# A minibinder on the ribonuclease P protein

The starting design, a 94-residue minibinder, laid its first helix across the ribonuclease P protein component from Planctomycetota and paired a short strand with the edge of the target's sheet.

Target sequence: MTTYKFSKKSRISSKNDFKAIMDYKLFFRNELMTLYMAPKIRAESRFAVSISSKTAPAAVRNRLKRLAREAFRLSRDEIAGDFDYFIIYSARLSKRADSDINPVRGKKSKMSGGRNNQSASNGIKKITLSEVKRGFVTLAEQGRRRFEKEQNK

Starting design: DEELSFEELDELFERHVRLTLDAMDAYDNYVESGGAREAFEEFEAAMRRIADSQGTDFDGIDEGDSNEEIADKMRDRLEDLMDDMYFYPPRRPQ

Predicted complex (target, then binder):
């Protein structure tokens, strides 16, 4: 047939895993993120993070995703290992990160040859690893306690 | 626009993620159907809902594309959306 190559089955499996987490409806949020969590479906706990391309330029999105991964790594001994975790950064960050608009201080505008006025420093520069980690750990603890309460009923 | 609360913005983003997952289901149905026209139309509609939720349109879809060409391009976009949402087991750093 004309289809000589298809995506691996693993992508389909990942899709089902995301749906299971979101359909479990155990989520909490703060000003930076919404955290979905559910009992893990595979042998090991997993973490995922998403941020819309409309929220920030690619470099900023990559930084925010790295902060979330680092927060997960540094929090491993503080959070329950029997859950999958899915962070979705809040869309409201686009108003702070992109408020200057130009994509990444887009070359198009005044970017700045120098530096754009504040290359996101007004909003996103204030987001630190400590803030992301504390928010994540706090939300993860809320989810764990809610889960345990439901198991004891 | 400026009337959306933070909760509304978060709900809109959550809907976008769910629409993305629903599009994966529609794509799977399209593949399992062997390219049936009705399954293609459902997949295309699901992808268009994603674009509508973002206020954007799809890049690279040309008006003359066949259904198969459109599905391939939309699948590529869908894979990009899903590749940014992959699960990590904890890895030890250096």

Binder Val17, Leu21, Met85 and Phe87 covered a hydrophobic patch that included target Phe18, Met22 and Phe86, while acidic binder residues met nearby lysines. All structures and binding effects described here were computed, not measured. Each variant carried mutations in the binder and was compared with the incumbent, the best design up to that point.

## Along the first helix

The D28W+E79D variant was built from the starting design, in which binder Asp28 touched target Ile12 and formed a salt bridge with Lys15, while binder Glu79 had no steady partner. It was predicted to be the weaker binder. No reliable pose emerged. Tryptophan cannot keep the salt bridge, a possible cause, although the two mutations were not separated.

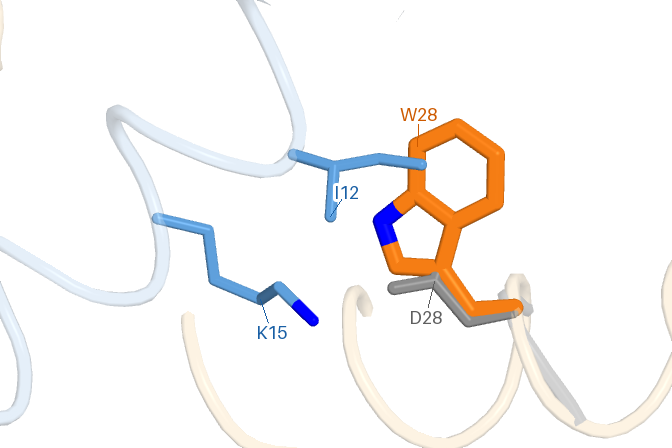
D28W, laid onto the earlier pose, is shown near target Ile12 and Lys15, with the old side chain gray, the new one orange and target residues blue. Here and below, any dashes link polar atoms that lie close in one sampled model; only those that persist from model to model count as bonds in the text.

F13A trimmed a binder ring that rested against target Ile51, Ser52 and Ile88. With this mutation present, the predicted hold tightened greatly, and the variant became the incumbent. Ala13 sat against target Ser90, and new contacts joined binder Leu9 to target Ala91, binder Val17 to target Ile88, and binder Gln54 to target Ser53. The ring had probably kept the helix from settling against the surface.

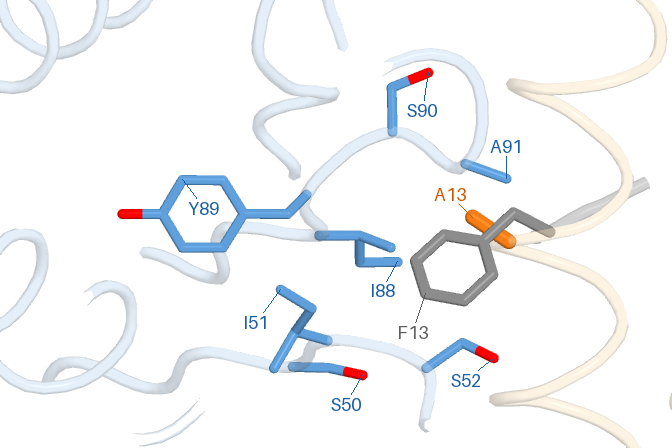
F13A is shown with target Ile51, Ser52, Ile88 and Ser90.

F6Y+E68Y altered binder Phe6, which lay against target Arg92, and binder Glu68, which had no lasting contact. The computed verdict was essentially no change, so the incumbent stayed. Tyr6 kept the arginine contact and Tyr68 only grazed target Lys5, suggesting that neither added much.

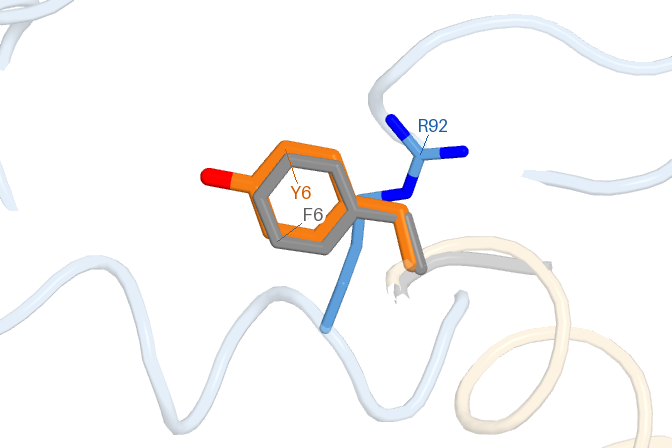
F6Y is shown beside target Arg92.

## The acidic third helix

In the incumbent, binder Glu79 formed a salt bridge with target Lys8. Binder Asp84 paired with target Arg61 and Lys65 and made a backbone hydrogen bond to Ile51. The E79D+D84V variant performed far worse in prediction. It could not be placed with confidence. Valine removed a charge from between two basic partners, and the shorter aspartate may have struggled to reach its lysine; either could have contributed.

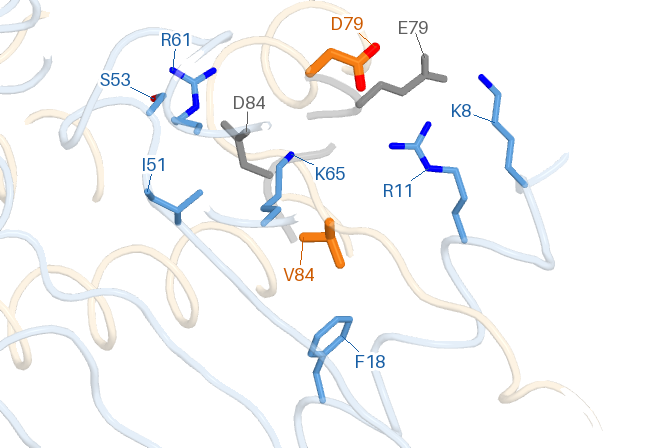
E79D and D84V, laid onto the earlier pose, are shown with target Lys8, Ile51, Arg61 and Lys65.

## The first helix and the strand

F6W+L21E enlarged the binder ring beside target Arg92 and replaced binder Leu21, which nestled among target Lys15, Phe18 and Lys19. The models suggested much weaker binding. No dependable pose was found. Despite the neighboring lysines, a carboxylate would plausibly suit the phenylalanine ring poorly, though the tryptophan may have shared the blame.

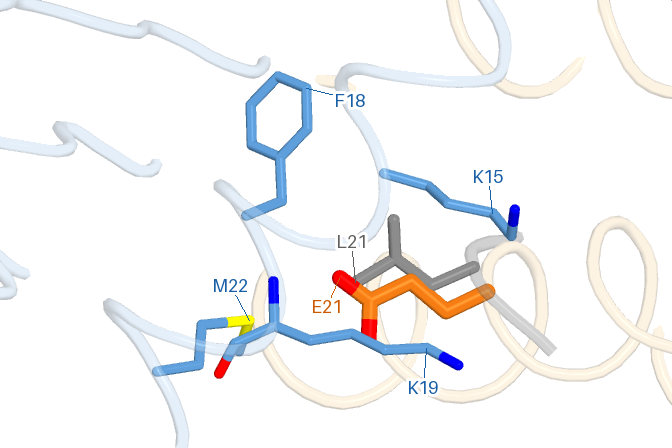
L21E, laid onto the earlier pose, is shown with target Lys15, Phe18, Lys19 and Met22.

The D25L+Y88F variant changed binder Asp25, which bridged target Lys15 and Lys19, and binder Tyr88, which touched target Phe47 and Arg69. It was predicted to be by far the weaker binder. Leu25 met target Ile12 and Lys15, and Phe88 kept its backbone bond to target Phe47 while also reaching Phe72 and Arg73. However, the pose shifted and contacts near the start of the first helix vanished. The new nonpolar contacts apparently could not offset these losses and the missing salt bridges.

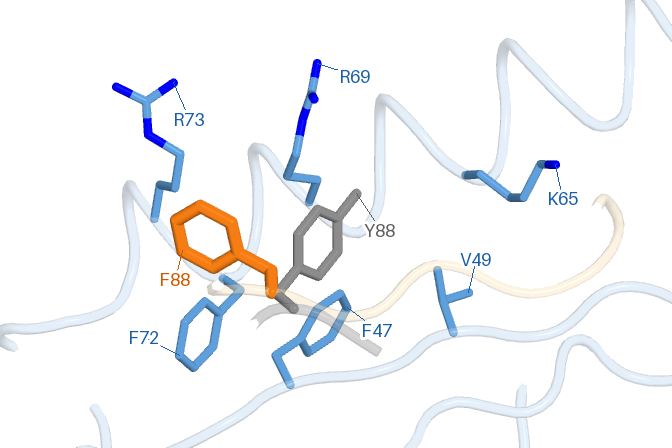
Y88F is shown with target Phe47, Arg69, Phe72 and Arg73.

## The face of the target's sheet

E14R reversed the charge of binder Glu14, which formed a salt bridge with target Arg29 and hydrogen bonds with Thr34 and Tyr36. The modelled hold loosened sharply. Arg14 still touched target Tyr36 but lost those polar bonds and stood close to target Arg29, making charge repulsion a likely cause.

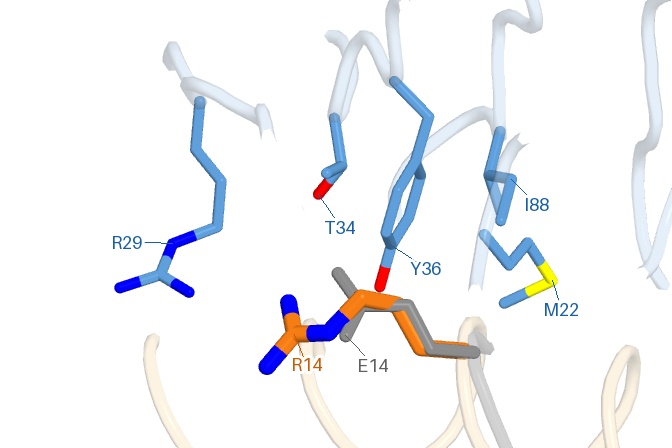
E14R is shown with target Arg29, Thr34 and Tyr36.

A13W put the largest side chain where binder Ala13 met target Ser90. The predicted result was severe impairment. The complex had no trustworthy pose, consistent with a site too cramped for a large ring.

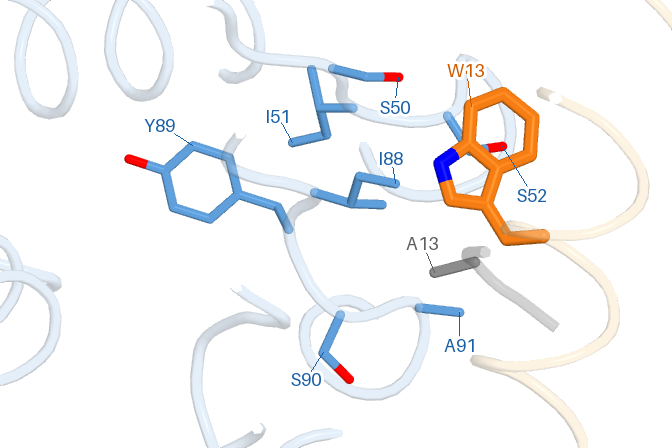
A13W is shown with target Ser52, Ile88, Ser90 and Ala91.

## Around the target's helices

D28E+Q54L lengthened binder Asp28, the partner of target Ile12 and Lys15, and replaced binder Gln54, which hydrogen-bonded to target Ser53. The variant outperformed the incumbent in prediction and succeeded it. Glu28 preserved the salt bridge, Leu54 brushed target Ser52 through Lys54, and binder Ser53 gained a backbone hydrogen bond to target Lys54. The longer acid may have reached its partner more comfortably, but neither mutation could be credited alone.

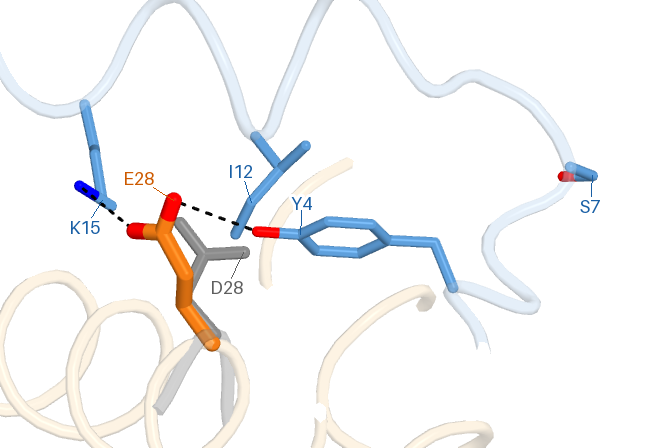
D28E is shown with target Ile12 and Lys15.

## From the sheet's face to its edge

A13V added two methyl groups to binder Ala13, opposite target Ser90. The variant appeared in the models to bind much less strongly. Val13 touched target Ser52 and Ala91 instead. Some contacts appeared elsewhere, but binder His16 lost its hydrogen bond to target Ser52 and binder Asp84 no longer leaned on target Ile51. Even modest bulk seemed to disturb the seating of the helix.

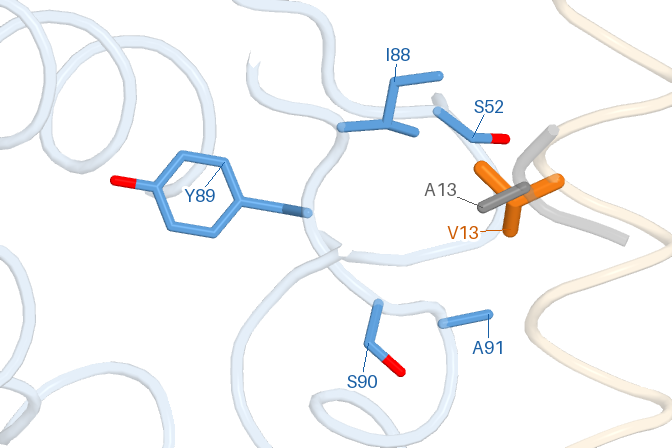
A13V is shown with target Ser52, Ser90 and Ala91.

The E14I+Y86R variant replaced binder Glu14, with its polar bonds to target Arg29, Thr34 and Tyr36, and binder Tyr86, which lay against target Val49 and Lys65. It was predicted to be the stronger binder and became the incumbent. Ile14 fitted against target Thr34, Tyr36 and Ile88, while binder Glu11 took up a salt bridge with target Arg29. Arg86 retained only the backbone bond to target Val49. Nonpolar packing at position 14, without the repulsion arginine had brought there, was a plausible explanation, though Y86R may also have helped.

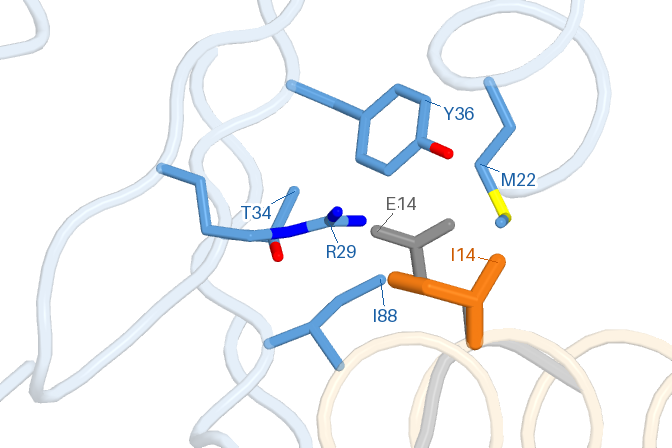
E14I is shown with target Arg29, Thr34, Tyr36 and Ile88.

D10N+R86H neutralized binder Asp10, which bridged target Arg29 and Arg92 and hydrogen-bonded to Ser90, and replaced binder Arg86, backbone-bonded to target Val49. With both present, the computed hold slackened greatly. His86 kept the backbone bond, but Asn10 merely rested against target Arg29, and binder Phe6 and Ile14 lost contact with target Arg92 and Ile88, respectively. The missing charge was the likelier cause, although it was not tested alone.

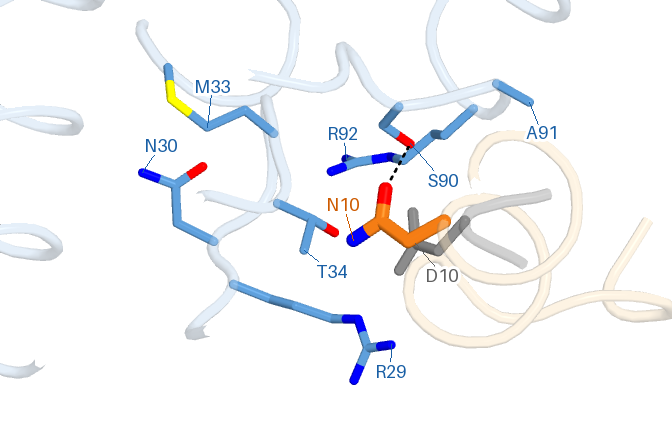
D10N is shown with target Arg29, Ser90 and Arg92.

## The flanks and center of the interface

R18E+L54Y changed binder Arg18, which lay on target Met22 and paired with Asp23 despite nearby Lys25, and binder Leu54, which made a backbone hydrogen bond to target Lys54. The computed verdict was impairment. Tyr54 kept that bond and rested against target Ser53 and Lys54, but Glu18 lost the salt bridge and scarcely reached target Met22. Even on this basic target, an acid probably made a poor neighbor for its Asp23.

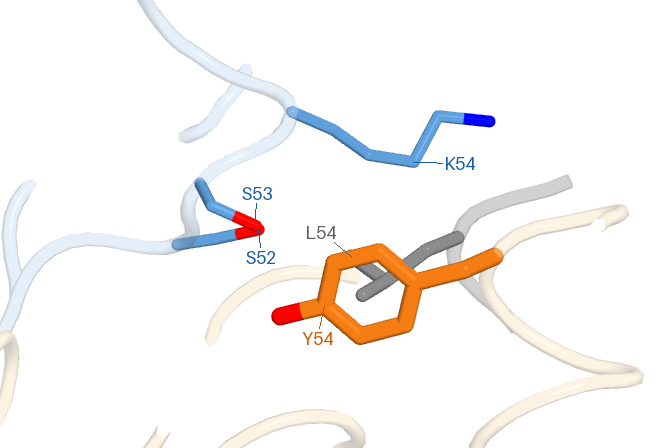
L54Y is shown with target Ser52, Ser53 and Lys54.

A13K+M82H replaced binder Ala13, beside target Ser90, and binder Met82, which contacted target Arg11 and Ile12. The variant was predicted to perform far worse than the incumbent. Its placement was uncertain. A long, charged side chain at position 13 fitted the pattern of crowding, leaving the histidine's effect unknown.

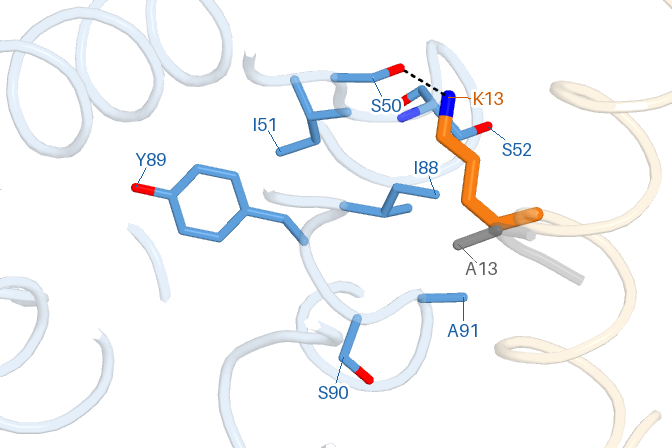
A13K is shown with target Ser52, Ile88, Ser90 and Ala91.

R18V+M82F shortened binder Arg18, the partner of target Met22 and Asp23, and put a ring in place of binder Met82, next to target Arg11 and Ile12. The variant seemed, by computation, to bind less strongly. Val18 hardly met target Met22 and made no salt bridge. Phe82 spread across target Arg11, Ser14, Lys15 and Phe18, while binder Asp83 and Asp84 lost backbone bonds to target Lys65 and Ile51, respectively. The ring may have displaced this segment, and losing the arginine may again have been costly.

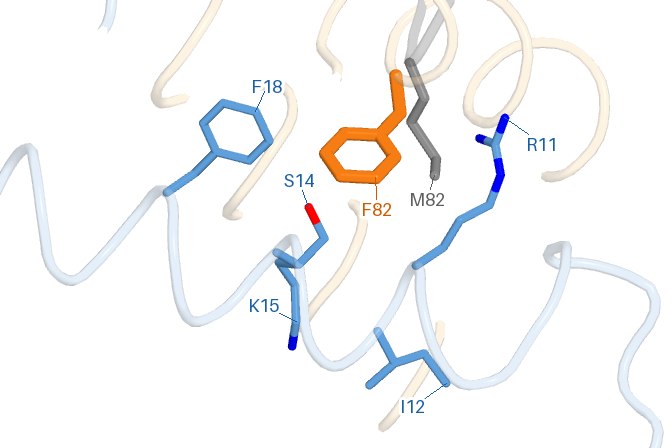
M82F is shown with target Arg11, Ile12, Ser14, Lys15 and Phe18.

The A13L+V17A variant enlarged binder Ala13, facing target Ser90, and shrank binder Val17, which touched target Met22, Phe86 and Ile88. It was predicted to be much the weaker binder. No convincing pose resulted. Removing bulk one turn away evidently did not make room for leucine, and may have weakened the hydrophobic center.

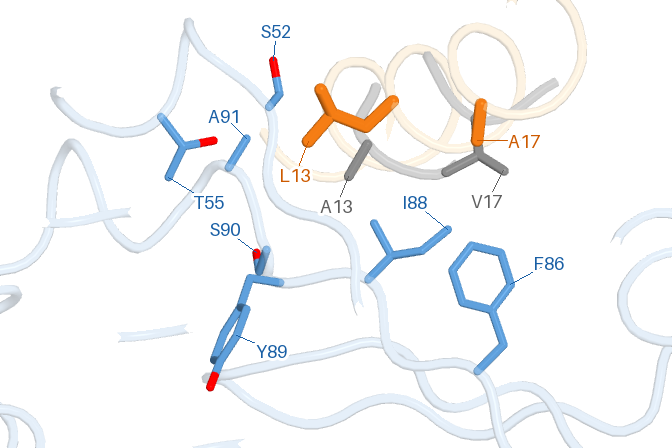
A13L and V17A are shown with target Ser52, Phe86, Ile88 and Ser90.

## What the target asks of a binder

The best design carried F13A+E14I+D28E+Q54L+Y86R. It had a confidently modelled interface and was predicted to bind far better than the starting design.

Final design: DEELSFEELDELAIRHVRLTLDAMDAYENYVESGGAREAFEEFEAAMRRIADSLGTDFDGIDEGDSNEEIADKMRDRLEDLMDDMRFYPPRRPQ

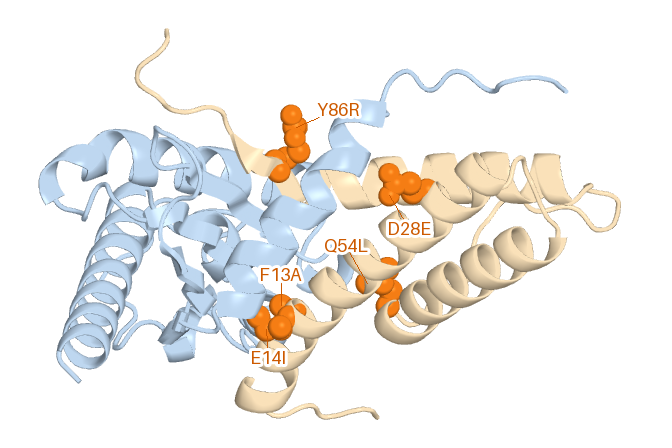
The final complex is shown with the target pale blue, the binder pale orange and the side chains that differ from the start as orange spheres.

The predictions favored a closely seated first helix, with alanine at binder position 13 facing target Ser90. Phenylalanine, tryptophan and valine each fared far worse there, as did lysine and leucine in double mutants. The preferred design had nonpolar residues at binder positions 14, 17 and 21, covering the target from Tyr36 and Ile88 to Met22 and Phe18. Its strand paired with the backbone of target Phe47 and Val49, with binder Met85 and Phe87 against target Phe18, although those two were never varied.

Around this center, the models favored matched charges, mostly on evidence from paired mutations. Acids belonged at binder position 10 for target Arg29 and Arg92, at 25 and 28 for Lys15 (and, from 25, Lys19), at 79 for Lys8, and at 84 for Arg61 and Lys65. Binder Arg18 suited target Asp23. The predictions argued against bulk at binder position 13, a positive charge at 14, and trading established salt bridges for nonpolar contact unless another residue could take up the pairing.